Designing a minibinder for a Thermofilum pendens Roadblock/LAMTOR2 protein

The binder covers one face of a Roadblock/LAMTOR2 domain-containing protein from Thermofilum pendens: a long helical stretch of mixed polar and hydrophobic residues, with neighboring strands and loops. Every structure and binding outcome here comes from computation, not measurement.

Target sequence: MSTRGVETESAKPDLEALRGDESARSIAKLVKNISGVDCFVVFGNSSFAAYSNLTESWLINKVATLAFLLREIGNVMAAEVGKGEAETITVCAENGSGIVVYTKPCRMGNIAVVFDEHAKIGVLLYMLKHPHSKIE

Starting binder: MTDRQVANLLEVAAIIAAVRVSETDRELERRVRRLESFLKRFLPGSTARRFARRLRSAWANDEPNSFTITFMRAYMAAKKGILASN

The predicted pose of the binder on its target:
Amino acid sequence: MSTRGVETESAKPDLEALRGDESARSIAKLVKNISGVDCFVVFGNSSFAAYSNLTESWLINKVATLAFLLREIGNVMAAEVGKGEAETITVCAENGSGIVVYTKPCRMGNIAVVFDEHAKIGVLLYMLKHPHSKIE
Amino acid sequence: MTDRQVANLLEVAAIIAAVRVSETDRELERRVRRLESFLKRFLPGSTARRFARRLRSAWANDEPNSFTITFMRAYMAAKKGILASN
């Protein structure tokens, strides 16, 4: 069954392109194997989620929206200090858990990763930025 | 950007984040009213009221995708209005 005729919103083409993007798929696979990751959301520039290990729509959309807003604020801050656009935004809670937003996994997408207090943030950031490097 | 534009962008982002994390009907209504009031500073009043009405409807009808589309469009419209302001 096809539903294509009813769903022509401005965000849909970007979301379909993101879902088909091999780099976005590879980052999602990579993140699944990182110790201490609670969940992730791959989302487009319009905040719609393309991939997630979460299943509840309200939660997926909440994480994507909050991650999108983090990116927007990070871009404002980076621009105001003359440093261009934000590449990563990391928020650490007092217990060592948190969220990282990486804006460069592919040309049309971003990834938000929620991590627990056992995650090695340096490793997480390195792997997000070097998804094709061999880790032995 | 001017200092005023930066302040307004940070404020609308904070208001929208508060709407997004609402847990009760009372919280949502209060926060949507705040968003509507803020939007009226940069958008036609009828447009701001339409965004607020759609947020309320999507929440009441358990429509998470419609909810998300609506306030992301409100954010982008506000951003455009803020950047065009003096």

The 86-residue binder meets the target mainly through its helices 1 and 4. Mutations always refer to the binder, and each variant is built on and compared with the current lead, initially the starting design.

1. What does A77D, in helix 4, do? Result: Computed binding goes up, and this variant becomes the lead. Neither side chain holds a steady contact with the target. The pose shifts, however, and binder M76 now rests against target F68, so the benefit may be indirect.

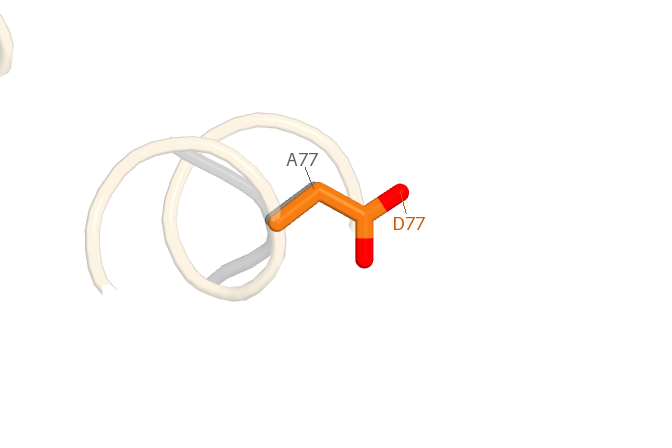
A77D, with the old binder overlaid on the new pose and no target residue near enough to draw; close-ups show old side chains gray, new ones orange and target residues blue. The close-ups each come from a single predicted structure, whose polar contacts are dashed; a bond that most other predictions lack is treated as absent in the text.

2. How does N65A, in helix 4, fare? Result: It is predicted to impair binding severely. The asparagine lay against target F48 and hydrogen-bonded to target N61, whereas alanine only grazes N61. The pose moves, and binder R20, D62 and F67 lose contact with target W58. In this background, the asparagine may help position the binder.

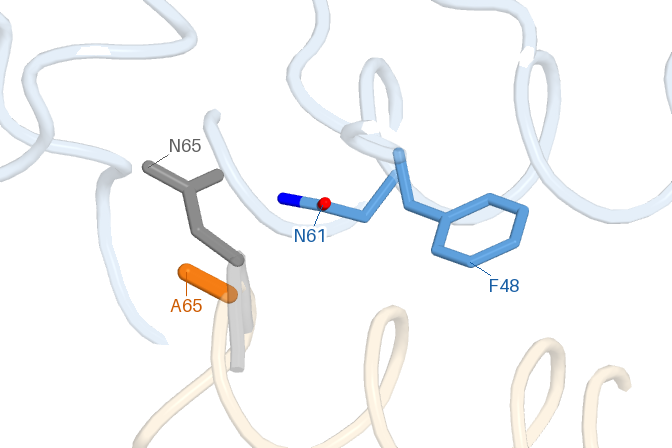
N65A beside target F48 and N61.

3. What follows from R33E/F51Y/M72R? Result: The variant underperforms in silico. Positions 33 and 51 make no steady target contact. Binder M72 sat against target S46, F48 and F68; arginine hydrogen-bonds to the backbone of target G44 and N45 but gives up F48 and approaches target R71 as the pose shifts. Charge repulsion could outweigh the new bonds.

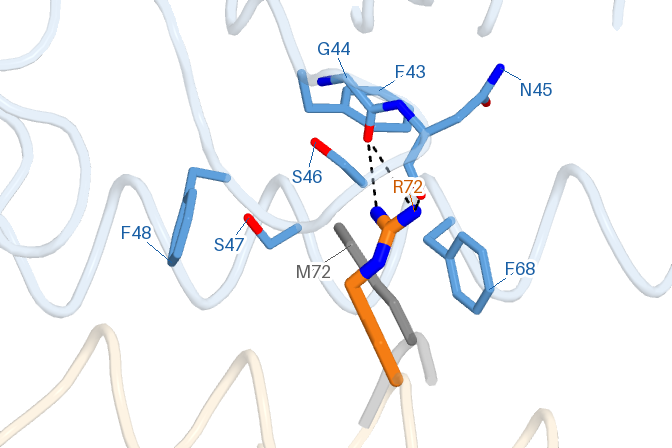
M72R with target F43, the G44–S47 loop, F48 and F68.

4. What about D62N/N65V/M72K? Result: Computed binding drops sharply, and the binder cannot be placed reliably. The mutations alter two hydrogen-bonding residues, binder D62 (to target W58) and N65 (to target N61), and put a charge where methionine met aromatic rings. Any of these could be responsible.

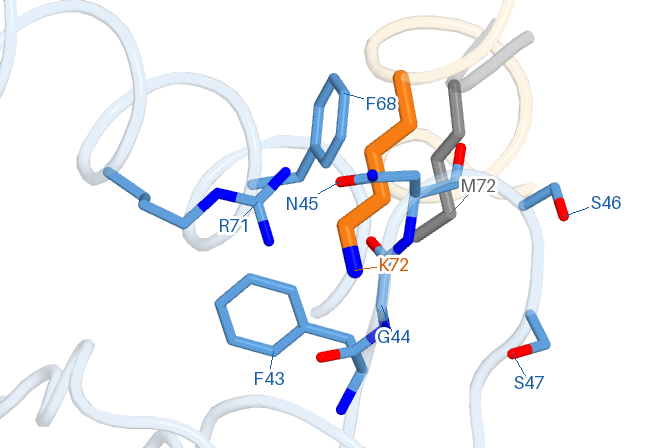
M72K overlaid on the lead's pose, near target F43, G44–S47, F68 and R71.

5. How does E23P/M72E/K79R compare? Result: It is predicted to impair binding. Glutamate at 72 keeps target F68 and reaches G44 but loses S46 and F48. Arginine at 79 only brushes target E72, with which lysine formed a salt bridge. Both changes are plausible costs, while loop position 23 had little contact to lose.

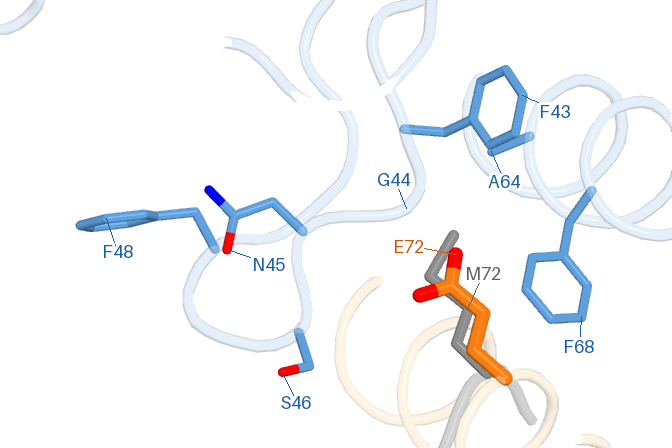
M72E among target F43, G44, N45, S46, F48, A64 and F68.

6. What happens with M72F/R73E, in helix 4? Result: The pair outperforms in silico and is carried forward. Phenylalanine keeps methionine's partners and adds target F43, N45, S47 and A64. Binder E73 settles against target S46, which arginine scarcely reached. A flat, nonpolar ring probably fills this aromatic-lined pocket better, though neither mutation is tested alone.

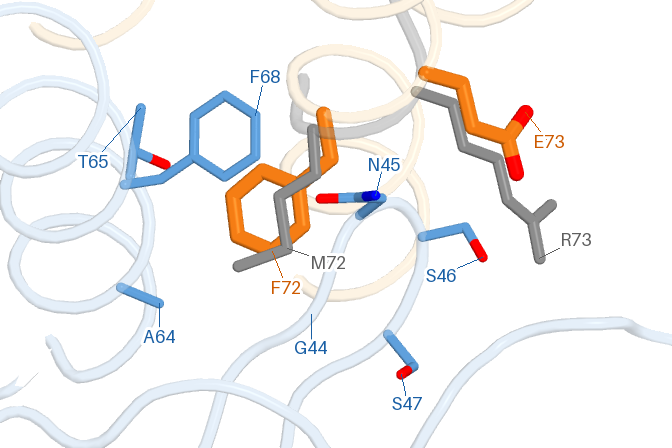
M72F/R73E with target G44–S47, A64, T65 and F68.

7. What is the effect of R26E/N65A/F71L? Result: Computed binding rises, giving a new lead. Binder A65 has no hydrogen bond to target N61 but this time stays against target F48. Leucine at 71 mostly withdraws from target T65, which gains a hydrogen bond from binder R20 and contact with binder F72. Position 26 has no steady contact. The contrast with variant 2 suggests that the cost of N65A depends on its surroundings.

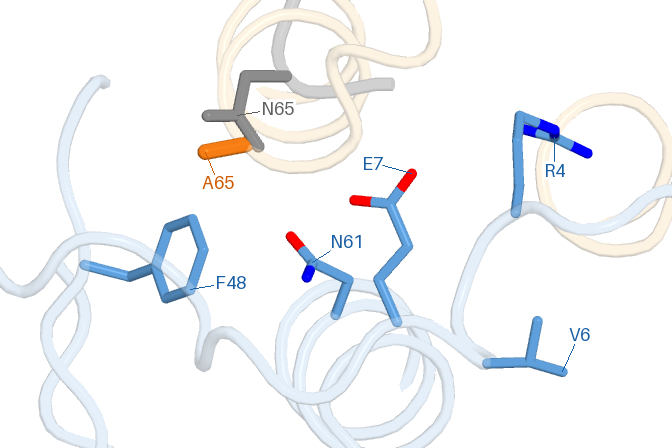
N65A near target R4, V6, E7, F48 and N61.

8. How does R20N/P64N/F72W/Y75N fare? Result: It underperforms badly in silico, with no dependable binding arrangement. Binder R20 had bonded to target T65, F72 filled the pocket, and Y75 covered target F68 and E72; P64 was marginal. Tryptophan may be too bulky and the asparagines at 20 and 75 too short, but these effects cannot be separated.

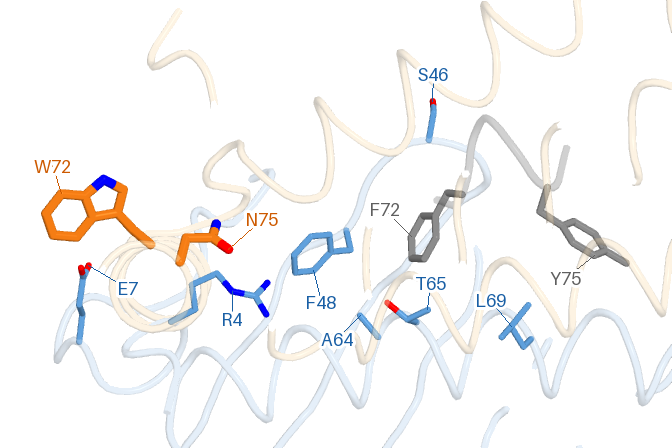
F72W/Y75N overlaid on the lead's pose, with target R4, E7, S46, F48, A64, T65 and L69.

9. What does N8S/F51Y/R53E do? Result: Computed binding goes down. None of these positions, in helices 1 and 3, steadily contacts the target before or after. The pose shifts, trading contacts such as binder F72 with target A64 for others at binder V21 and W59. The contacts offer no direct explanation.

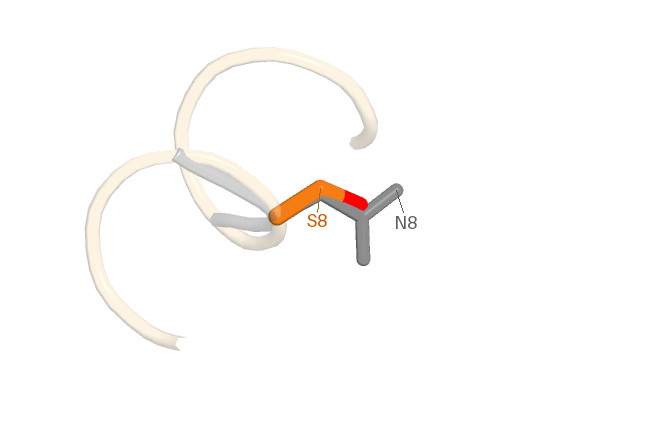
N8S, with the old binder overlaid on the new pose and no target residue near enough to draw.

10. What comes of E23W/K79M? Result: The pair is predicted to impair binding greatly, leaving the binder's placement uncertain. Methionine cannot keep binder K79's salt bridge to target E72, which variant 5 also lost. That points to a useful charge pair, but both variants also alter position 23, here adding a bulky ring beside the target's N-terminus.

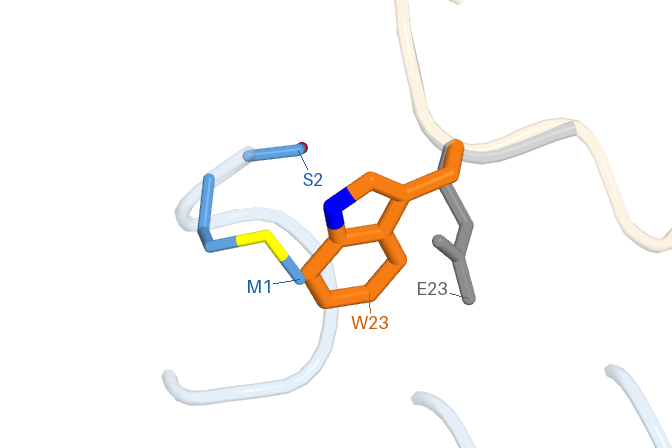
E23W overlaid on the lead's pose, beside target M1 and S2.

11. How does A17L/D62T/A65Y/F72T compare? Result: Computed binding falls steeply, and no credible complex emerges. Threonine is probably too small to replace binder F72 in the pocket. Larger side chains may also crowd target L66 and L69 (from position 17) or F48 (from 65), and binder D62, which lay against target R4, loses its charge.

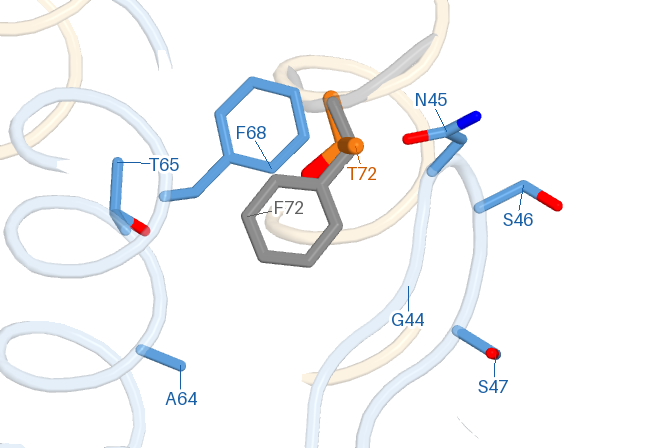
F72T overlaid on the lead's pose, with target G44–S47, A64, T65 and F68.

12. What happens with R20Q/L28F/R33E/R50E? Result: The set is predicted to improve binding and becomes the lead. Binder Q20 keeps arginine's hydrogen bond to target T65 and adds one to the backbone of target N61, while removing a positive charge beside target K62. Binder Y75 also gains target L69. The other three positions make no steady contact, so R20Q is the likeliest contributor, though it is not isolated.

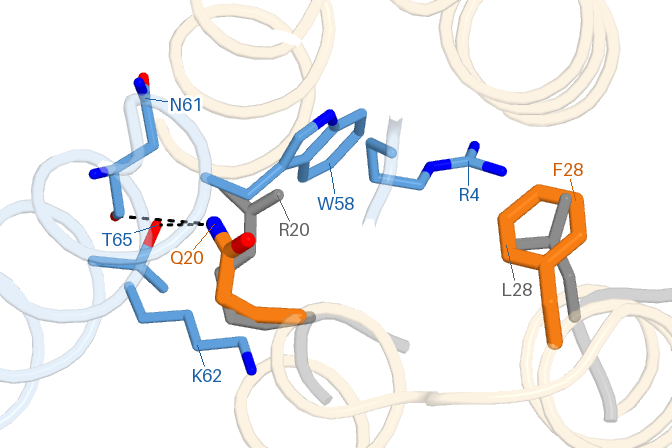
R20Q/L28F, with target R4, W58, N61, K62 and T65.

13. What about E63R/A65I/Y75W? Result: This variant underperforms in silico. Binder W75 keeps tyrosine's partners and adds a hydrogen bond to target E72, and position 63 stays peripheral. Isoleucine at 65, however, only skims target F48, and binder F72 loses target F43 and A64. The added bulk may keep helix 4 from seating fully.

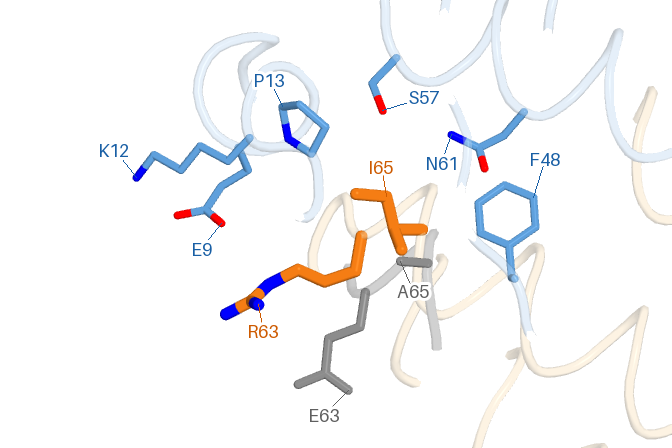
A65I/E63R near target E9, K12, P13, F48, S57 and N61.

14. How does D3S/I16T/F72R/Y75R fare? Result: It is predicted to impair binding heavily, and the complex cannot be modelled with confidence. D3S removes a like charge near target E80, but I16T shrinks the side chain against target L69, and both aromatics on target F68 become arginines. Losing so much nonpolar contact probably overwhelms any electrostatic relief.

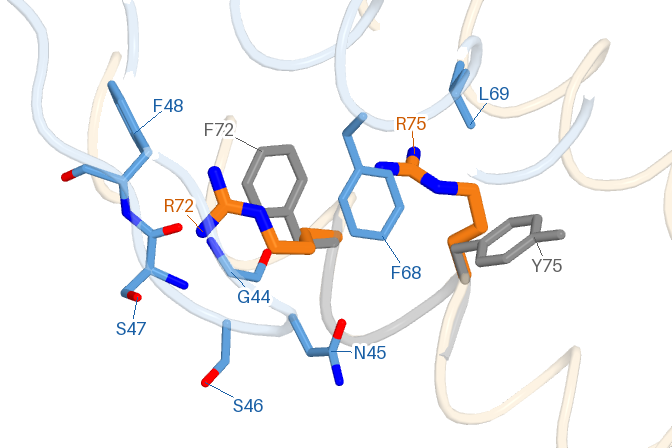
F72R/Y75R overlaid on the lead's pose, with target G44–S47, F48, F68 and L69.

15. What does M76Y, in helix 4, do? Result: Computed binding goes down sharply. Tyrosine keeps methionine's contacts with target N45 and F68 and adds hydrogen bonds to target N45, R71 and E72, while binder E73 loses target S46. These contacts do not explain so large a drop; perhaps the rigid ring fits less comfortably than flexible methionine.

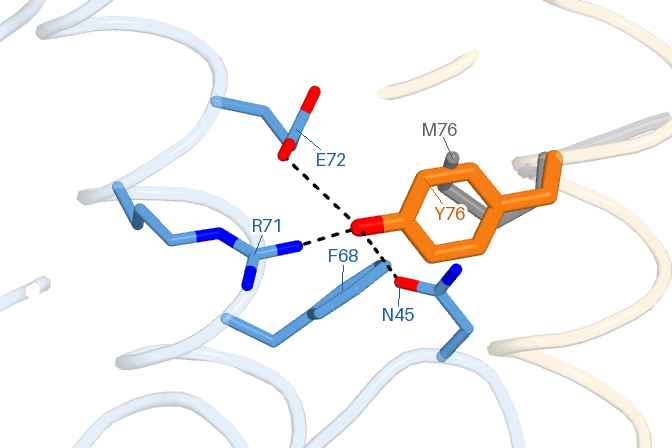
M76Y with target N45, F68, R71 and E72.

16. What follows from M1N/E63V/F67L? Result: The combination underperforms in silico. Binder M1 rested on target V76, whereas asparagine only brushes target E80. Position 63 remains marginal and binder L67 still meets target W58, but binder F72 loses target F43, A64 and T65. Changes at the edges may loosen the central fit.

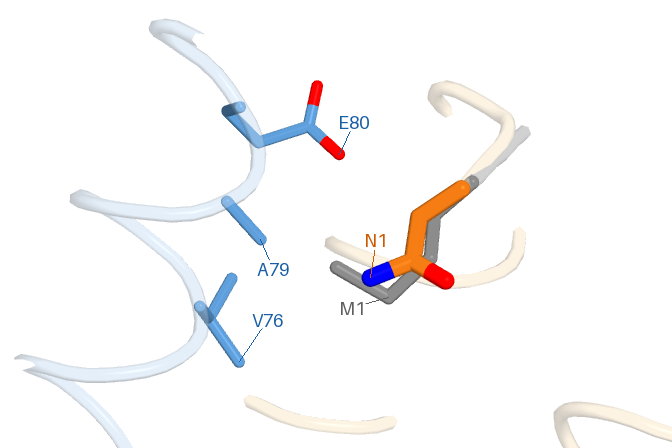
M1N near target V76, A79 and E80.

17. What is the effect of L10D/A17L, in helix 1? Result: Computed binding falls a long way, with no reliable placement of the binder. Aspartate puts a charge where binder L10 met hydrophobic target I73, which is probably costly. A17L, shared with variant 11, may also crowd target L66 and L69, which alanine only just reached.

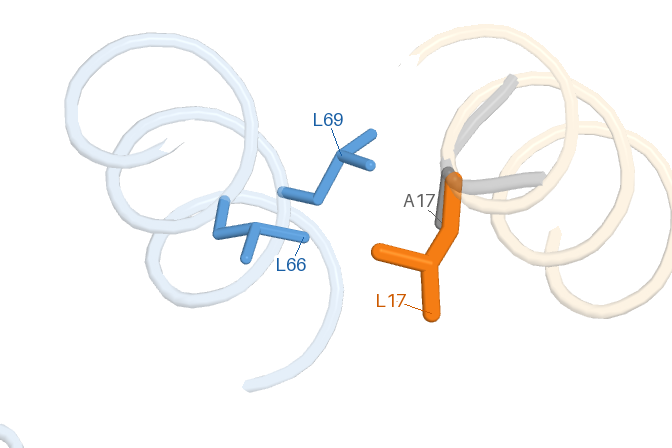
A17L overlaid on the lead's pose, beside target L66 and L69.

The best design overall is variant 12, which carries R20Q/R26E/L28F/R33E/R50E/N65A/F71L/M72F/R73E/A77D. It far outperforms the starting binder in silico, and its interface is predicted with confidence.

Final binder: MTDRQVANLLEVAAIIAAVQVSETDEEFERRVERLESFLKRFLPGSTAREFARRLRSAWANDEPASFTITLFEAYMDAKKGILASN

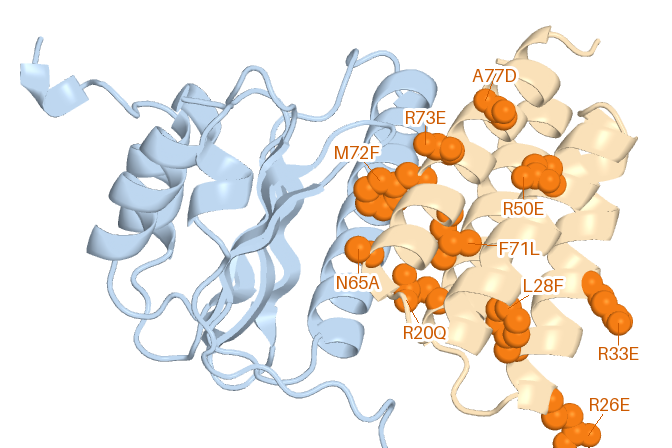
The final complex, with the target pale blue, the binder pale orange and side chains that differ from the start as orange spheres.

The predictions favor an interface centered on phenylalanine at binder position 72, in the pocket lined by target F43, F48, A64 and F68. Binder Y75 and a flexible M76 cover target F68, and K79 pairs with target E72. With F72 in place, small alanine suits binder position 65 against target F48, while binder D62 and F67 meet target W58. Along helix 1, the favored design lays nonpolar M1, V6, L10, A13 and I16 over target V76, I73 and L69, and uses neutral Q20 to hydrogen-bond with target N61 and T65.

The predictions argue against charged, small or oversized residues at binder position 72, added bulk at 17 or 65, polar replacements in the nonpolar strip, and losing lysine at 79, although these lessons come from combined mutations. The clearest single warning is tyrosine at 76: extra hydrogen bonds do not guarantee better predicted binding to this target.